# Shaping a nanobody against a Clostridium DUF1653 protein

A phenylalanine on a target helix offers its aromatic ring to the binder, with a tyrosine and several charged side chains sharing the site. The target is a DUF1653 domain-containing protein from Clostridium pasteurianum, and the binder is a nanobody. All structures and outcomes here are computer predictions, with nothing measured.

Target sequence: MYRYYRHFKGNWYVVRSIGRDTDTIKSKVAYQTLYSNTEKNIKEGDEFYRDYDEFIVETDKEKYPNAEQKYRFMNVEELKKQLGEERVKEMVNNELFGGR

Starting nanobody: QVQLVESGGGSVQAGGSLRLSCAASGTNIRIDGAGWFRQAPGKEREGVAALPPDLEITYYADSVKGRFTVSLDNAKNTVYLQMNSLKPEDTALYYCAALIRIRLSSTTVKQKVYWGQGTQVTVSA

Numbering runs sequentially along each chain, without an antibody scheme. Every edit is in the binder, and each mutant is built on and compared with the running best, initially the starting nanobody.

## The CDR loops around target Y4

Q: Binder R103, in CDR3, has no lasting contact with the target. What does R103→G do?

A: Predicted binding is essentially unchanged, and the running best stays. Glycine makes no steady contact either, so this side chain seems to contribute little.

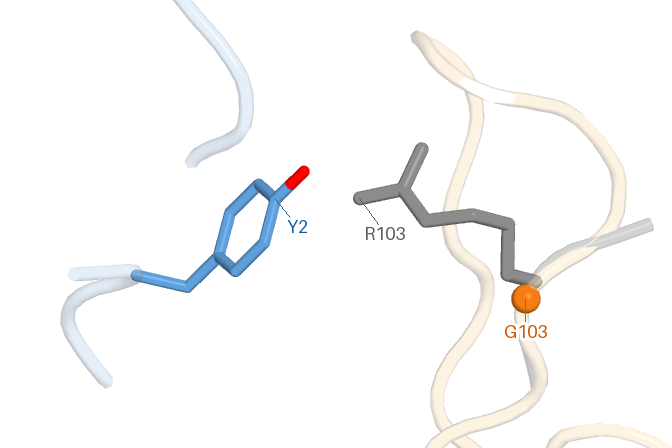
R103→G near target Y2, with the old side chain gray, the new one orange and target residues blue. Throughout, dashed lines are the polar contacts of just the one model drawn; some don't hold up in repeat predictions, and the text doesn't count them.

Q: Binder G33 (CDR1) grazes target F97, the backbone of T58 (CDR2) hydrogen-bonds to target K89, and L99 (CDR3) rests against target Y4, L34 and F97. How does G33→S/T58→A/L99→M fare?

A: Computed binding goes down, and the edits are dropped. The complex cannot be modelled with confidence, so no contact or single edit can be blamed.

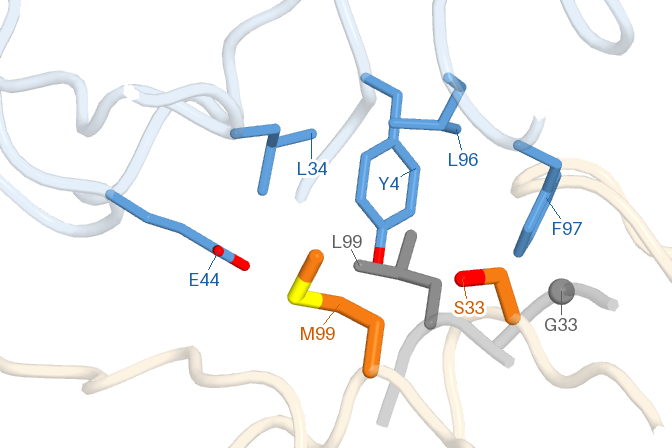
L99→M and G33→S with target Y4, L34 and F97.

Q: In CDR2, P53 sits against target Y4, V92 and L96, and Y59 against target K89 and N93. K110, in CDR3, brushes target R16. What follows from P53→Q/Y59→T/K110→Y?

A: The set is predicted to be deleterious and is discarded. No reliable pose emerges. Putting a polar glutamine into proline's hydrophobic surroundings is one possible cause among several.

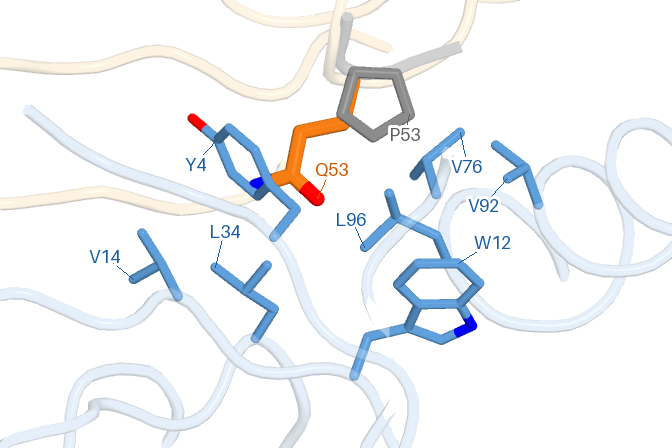
P53→Q laid onto the earlier pose, with target Y4, V92 and L96.

Q: What about Y59→N alone, replacing the ring that lies against target K89 and N93?

A: The modelled interaction gets weaker, so tyrosine stays. The binder's placement is uncertain, but asparagine probably offers too little surface to cover these helix side chains as a ring does.

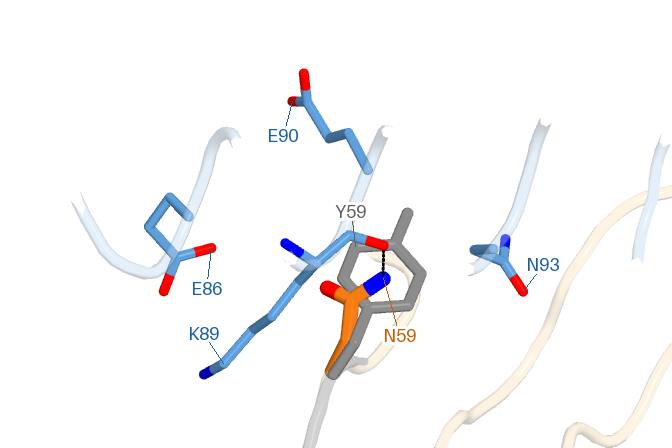
Y59→N with target K89 and N93.

Q: D54, in CDR2, forms a salt bridge with target K80. What happens with D54→E?

A: Computed binding goes up sharply, making this the running best. E54 forms a salt bridge with target R3, hydrogen-bonds to the backbone of target Y4 and nestles against target R3, Y4 and V76. Binder L55 now meets target V76 and K80, while binder K65 loses its salt bridge to target E86. One extra methylene apparently brings the carboxylate within reach of better partners.

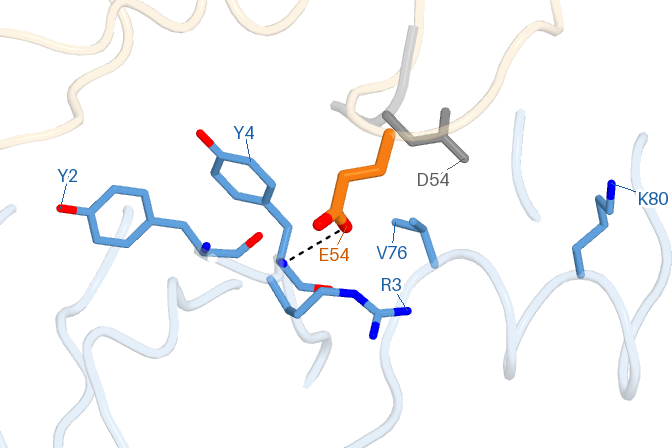
D54→E with target R3, Y4, V76 and K80.

Q: Binder G33 skims target F97, E54 pairs with target R3, and R101 (CDR3) leans on target Y2. What does G33→A/E54→K/R101→E bring?

A: Predicted binding is greatly reduced, and none of the edits is kept. There is no trustworthy pose. A lysine at 54 would be expected to repel target R3, though the other edits may contribute.

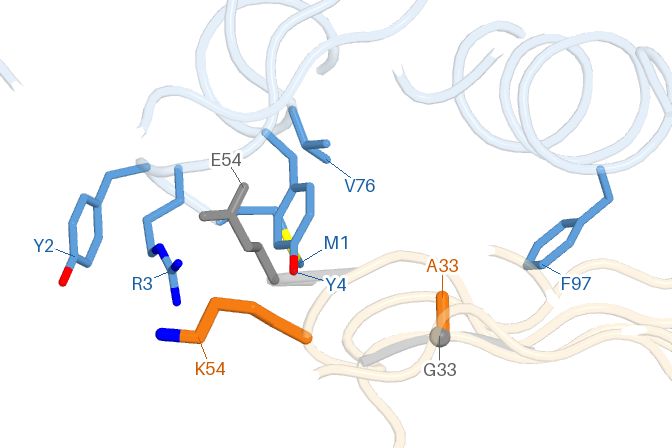
E54→K and G33→A with target R3, Y4 and F97.

## Target R16 and the flanks of CDR2

Q: V109, in CDR3, touches target Y2 and R16, and its backbone hydrogen-bonds to the latter. What is the effect of V109→T?

A: The modelled interaction gets stronger, and T109 joins the running best. The backbone bond survives, and the side chain now hydrogen-bonds to target R16 too. Binder V113 gains contact with target F97 and R100, while L55 leaves target K80. Threonine resembles valine in shape, but its hydroxyl probably suits an arginine neighbour better.

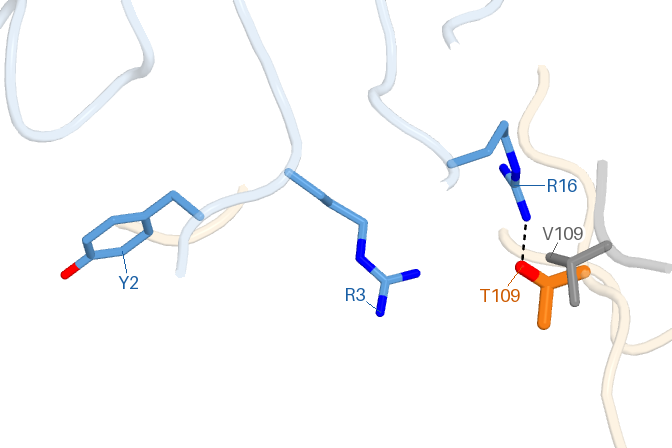
V109→T with target Y2 and R16.

Q: Binder T58 bonds to target K89 through its backbone. How does T58→L turn out?

A: It is predicted to be strongly deleterious, so threonine remains. The model finds no dependable arrangement. Leucine has the same backbone atoms, which suggests that threonine's side chain helps position them.

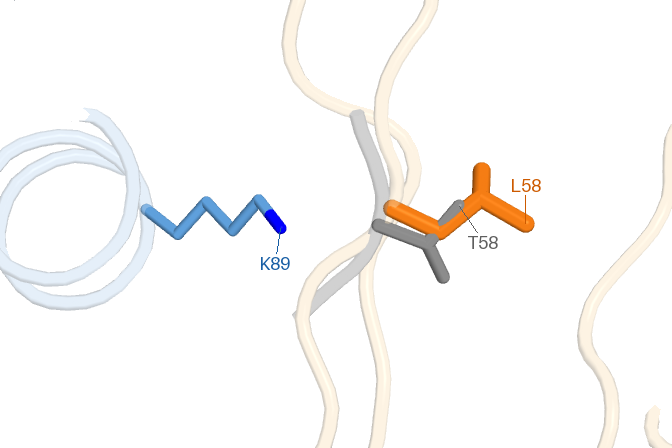
T58→L with target K89.

Q: L51, in CDR2, has only glancing contact with target F97. What does L51→F change?

A: Computed binding drops steeply, and the edit is rejected. The new ring still only grazes target F97. Binder L55 regains target K80, but P53 loses target V92, and both R45 and V113 lose target R100. The effect looks indirect, perhaps a shift of the binder to accommodate the ring.

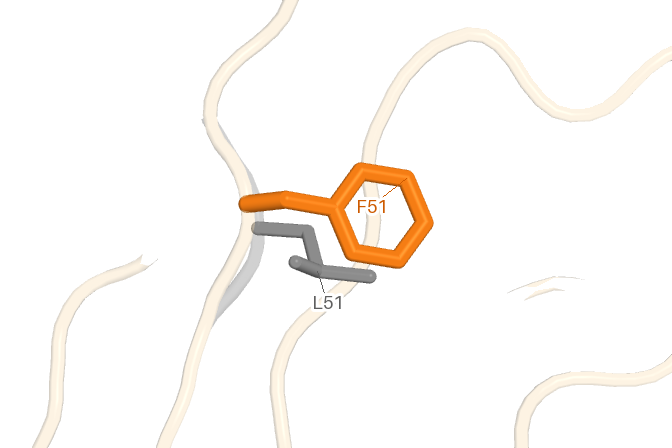
L51→F, with no target residue close enough to draw.

Q: K112, in CDR3, lies against target E44. What comes of K112→Y?

A: Predicted binding is reduced, leaving the running best as it was. Tyrosine covers target E44 and G45, and binder F37, T109 and K110 gain contacts, but the side chain of T109 loses its hydrogen bond to target R16. That loss, or removing a positive charge beside a glutamate, may outweigh the added surface.

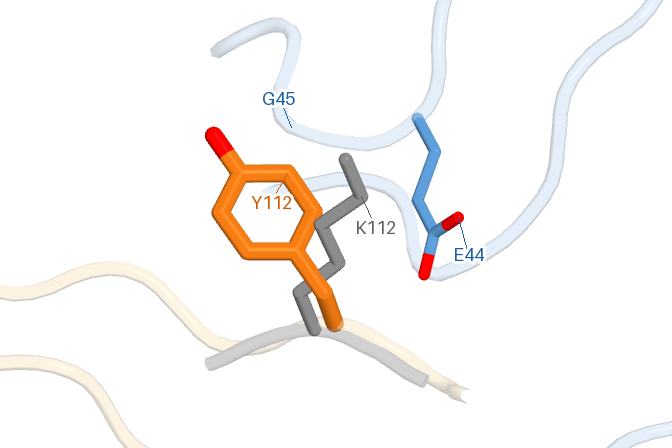
K112→Y with target E44 and G45.

## Around target F97 and R3

Q: P52, in CDR2, contacts target V92. Where does P52→F lead?

A: The modelled interaction weakens, and proline is retained. Phenylalanine reaches target Y4 and F97, while binder D32 and P53 both lose their packing against target Y4. The ring seems to displace useful neighbours.

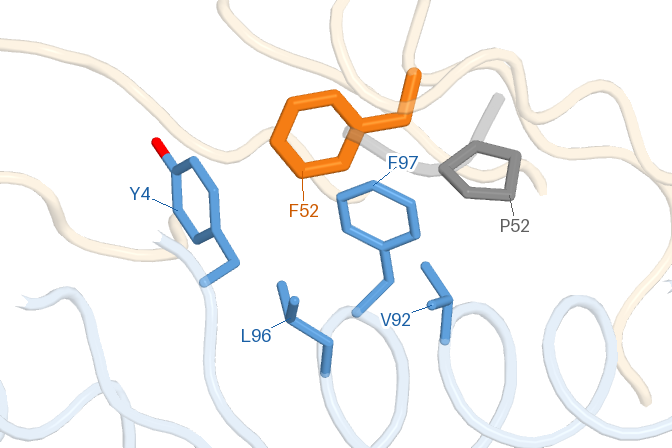
P52→F with target Y4, V92 and F97.

Q: Binder L51 brushes target F97, and T58 bonds to target K89. Q111 (CDR3) touches target Y4 and V14 and hydrogen-bonds to target R16. How does L51→G/T58→L/Q111→H compare?

A: Predicted binding is much reduced, and the mutant is set aside without a credible pose. T58→L is very costly alone, so this says little about the other edits.

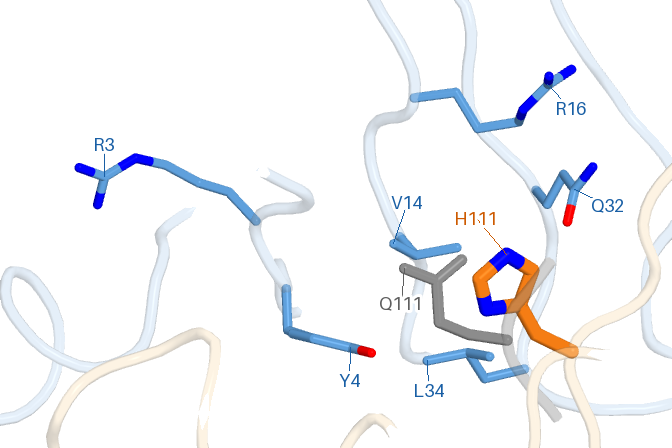
Q111→H with target Y4, V14 and R16.

Q: Binder L51 just reaches target F97. What does L51→H do?

A: The edit is predicted to be neutral and is not carried forward. Histidine also makes only faint contact with target F97. Binder A50 gains target N93, while P53 loses target V92 and A97 loses target F97. These contacts do not clearly explain why histidine is tolerated and phenylalanine is not.

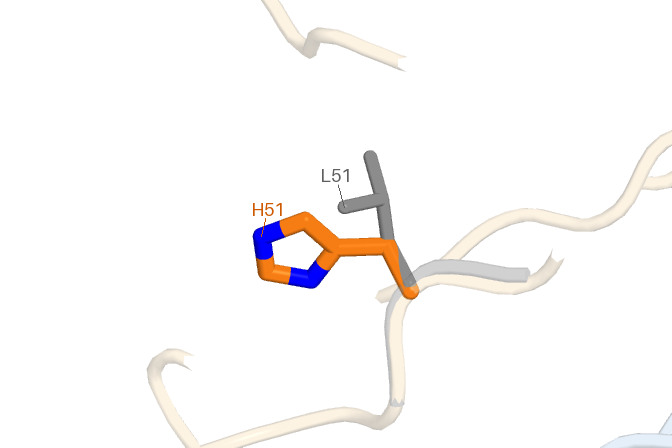
L51→H, with no target residue near enough to show.

Q: In CDR3, A97 touches target F97, R101 sits near the like charge of target R3, and K112 meets target E44. What results from A97→L/R101→E/K112→Y?

A: Predicted binding is improved, and all three edits enter the running best. L97 lies against target F97, Y112 covers target E44 and G45, and E101 forms a salt bridge with target R3. Binder D32 also pairs with that arginine, although binder R30 comes close to it and L99 loses target L34 and F97.

Turning repulsion into attraction is a plausible reason, but neither R101→E nor A97→L is tested alone. K112→Y by itself lowers computed binding, so it may simply be a passenger.

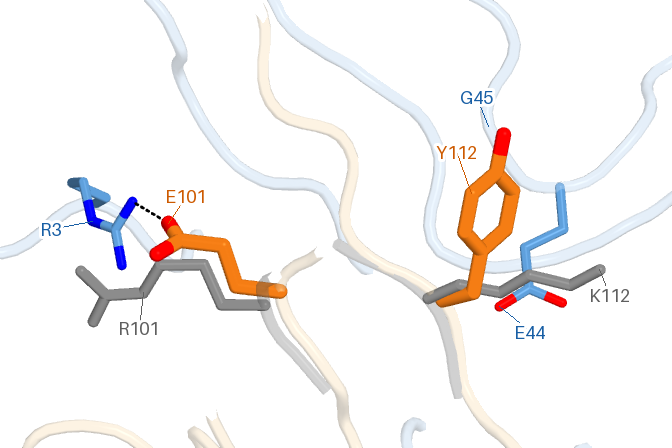
K112→Y and R101→E with target R3, E44 and G45.

Q: Binder G35 (CDR1) skims target F97, P53 contacts target Y4 and L96, and L97 rests on target F97. What happens with G35→T/P53→G/L97→F?

A: The modelled interaction gets far weaker, and the edits are abandoned. No pose is reliable. Crowding around target F97 or losing proline's rigidity could be responsible, but these cannot be separated.

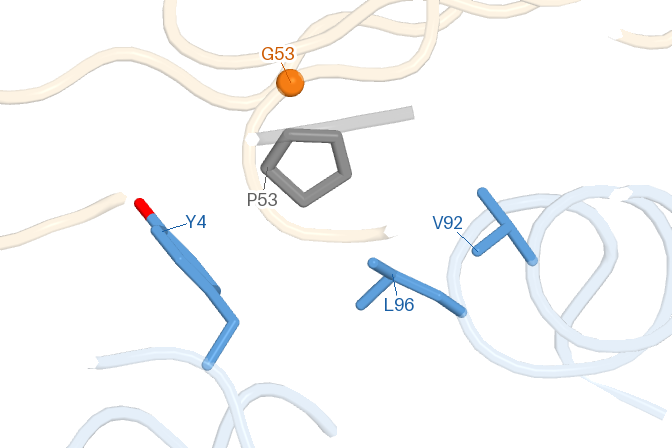
P53→G laid onto the earlier pose, with target Y4, V92 and L96.

## The target's strands and the K89 helix

Q: In CDR3, T108 grazes target R16. K110 lies near that arginine, forms a salt bridge with target E47 and hydrogen-bonds to the backbone of target G45. Q111 touches target V14 and bonds through its backbone to target Q32. How does T108→Y/K110→T/Q111→L fare?

A: Computed binding falls a long way, so the running best holds. Y108 hydrogen-bonds to target R16, and L111 meets target Y4 while keeping its backbone bond. T110 merely brushes target R16 and Q32. Losing lysine's polar links is a likely cost, though no mutant isolates it.

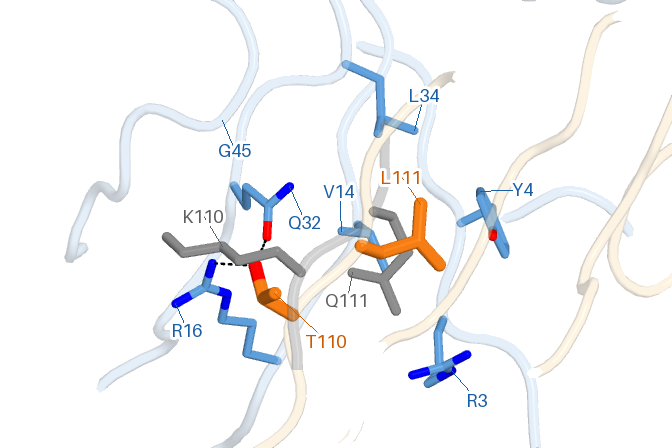
Q111→L and K110→T with target Y4, R16, Q32 and G45.

Q: Binder T58 still bonds through its backbone to target K89. What does T58→L do in this background?

A: It is again predicted to be highly deleterious and is not kept. Here the contacts can be read: L58 loses the hydrogen bond and only grazes target K89. Binder P53, E54 and I57 lose packing with target L96, R3 and E85, respectively. Threonine probably helps seat the whole CDR2 stretch.

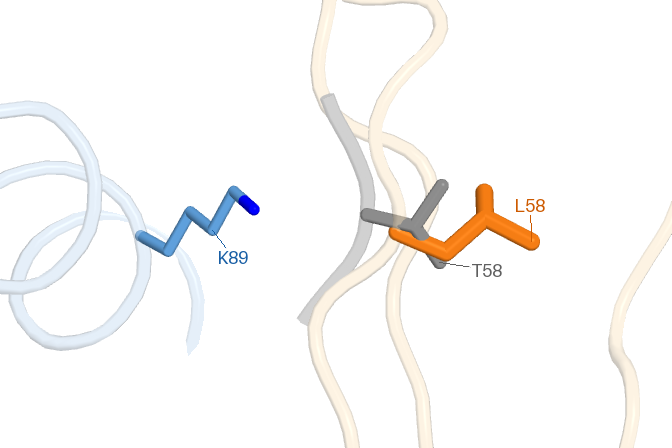
T58→L with target K89.

Q: Binder Y59 lies against target K89 and N93, L97 against target F97, and Y112 against target E44 and G45. What is the result of Y59→N/L97→P/Y112→T?

A: Computed binding goes down, and the edits are left out. N59 touches target E85 and K89 and hydrogen-bonds to the backbone of target E85. P97 keeps contact with target F97, T112 hardly reaches target E44, and binder T58 loses its bond to target K89. The decline fits the result for Y59→N alone, though all three edits may matter.

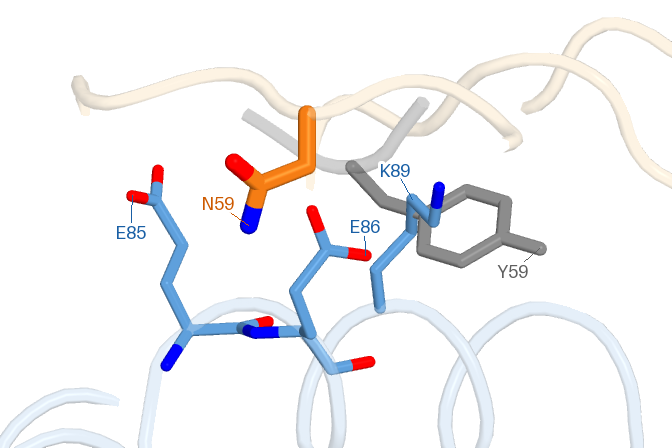
Y59→N with target E85, E86 and K89, the old binder laid onto the new pose.

## What this target wants

The best design overall carries D54→E/A97→L/R101→E/V109→T/K112→Y. Its interface is modelled with confidence, and its predicted binding is far stronger than that of the starting nanobody.

Final nanobody: QVQLVESGGGSVQAGGSLRLSCAASGTNIRIDGAGWFRQAPGKEREGVAALPPELEITYYADSVKGRFTVSLDNAKNTVYLQMNSLKPEDTALYYCLALIEIRLSSTTTKQYVYWGQGTQVTVSA

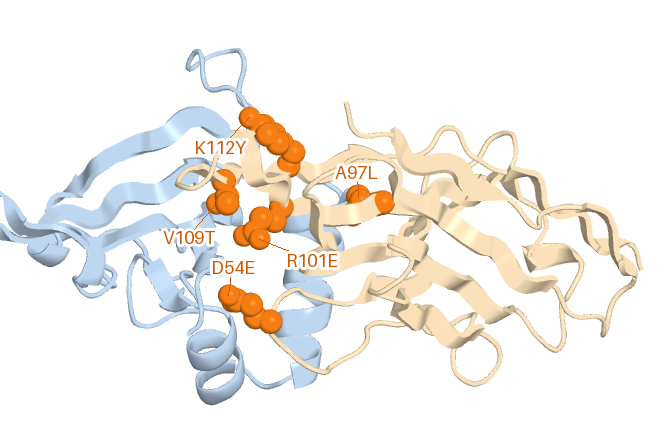
The final complex, target pale blue and binder pale orange, with side chains that differ from the start as orange spheres.

The predictions favor acidic side chains around target R3. Glutamate at binder 54 is the best-supported choice, reaching both that arginine and the neighbouring target backbone, and binder D32 and E101 join it. Target Y4, V92, L96 and F97 are met by hydrophobic binder residues, including F37, P52, P53, L97 and L99.

Along the helix bearing target K89, the predictions favor threonine at binder 58 and tyrosine at 59. Near target R16, threonine at 109 is preferred to valine, although only its backbone bond remains in the final model. Binder K110 supplies a positive partner for target E47, with less direct evidence that it is needed.

The predictions argue against phenylalanine at binder 51 or 52, leucine at 58, asparagine at 59 and, more tentatively, positive charge facing target R3. Extra contact is not enough in itself, since a larger side chain can gain surface while its neighbours lose their hold.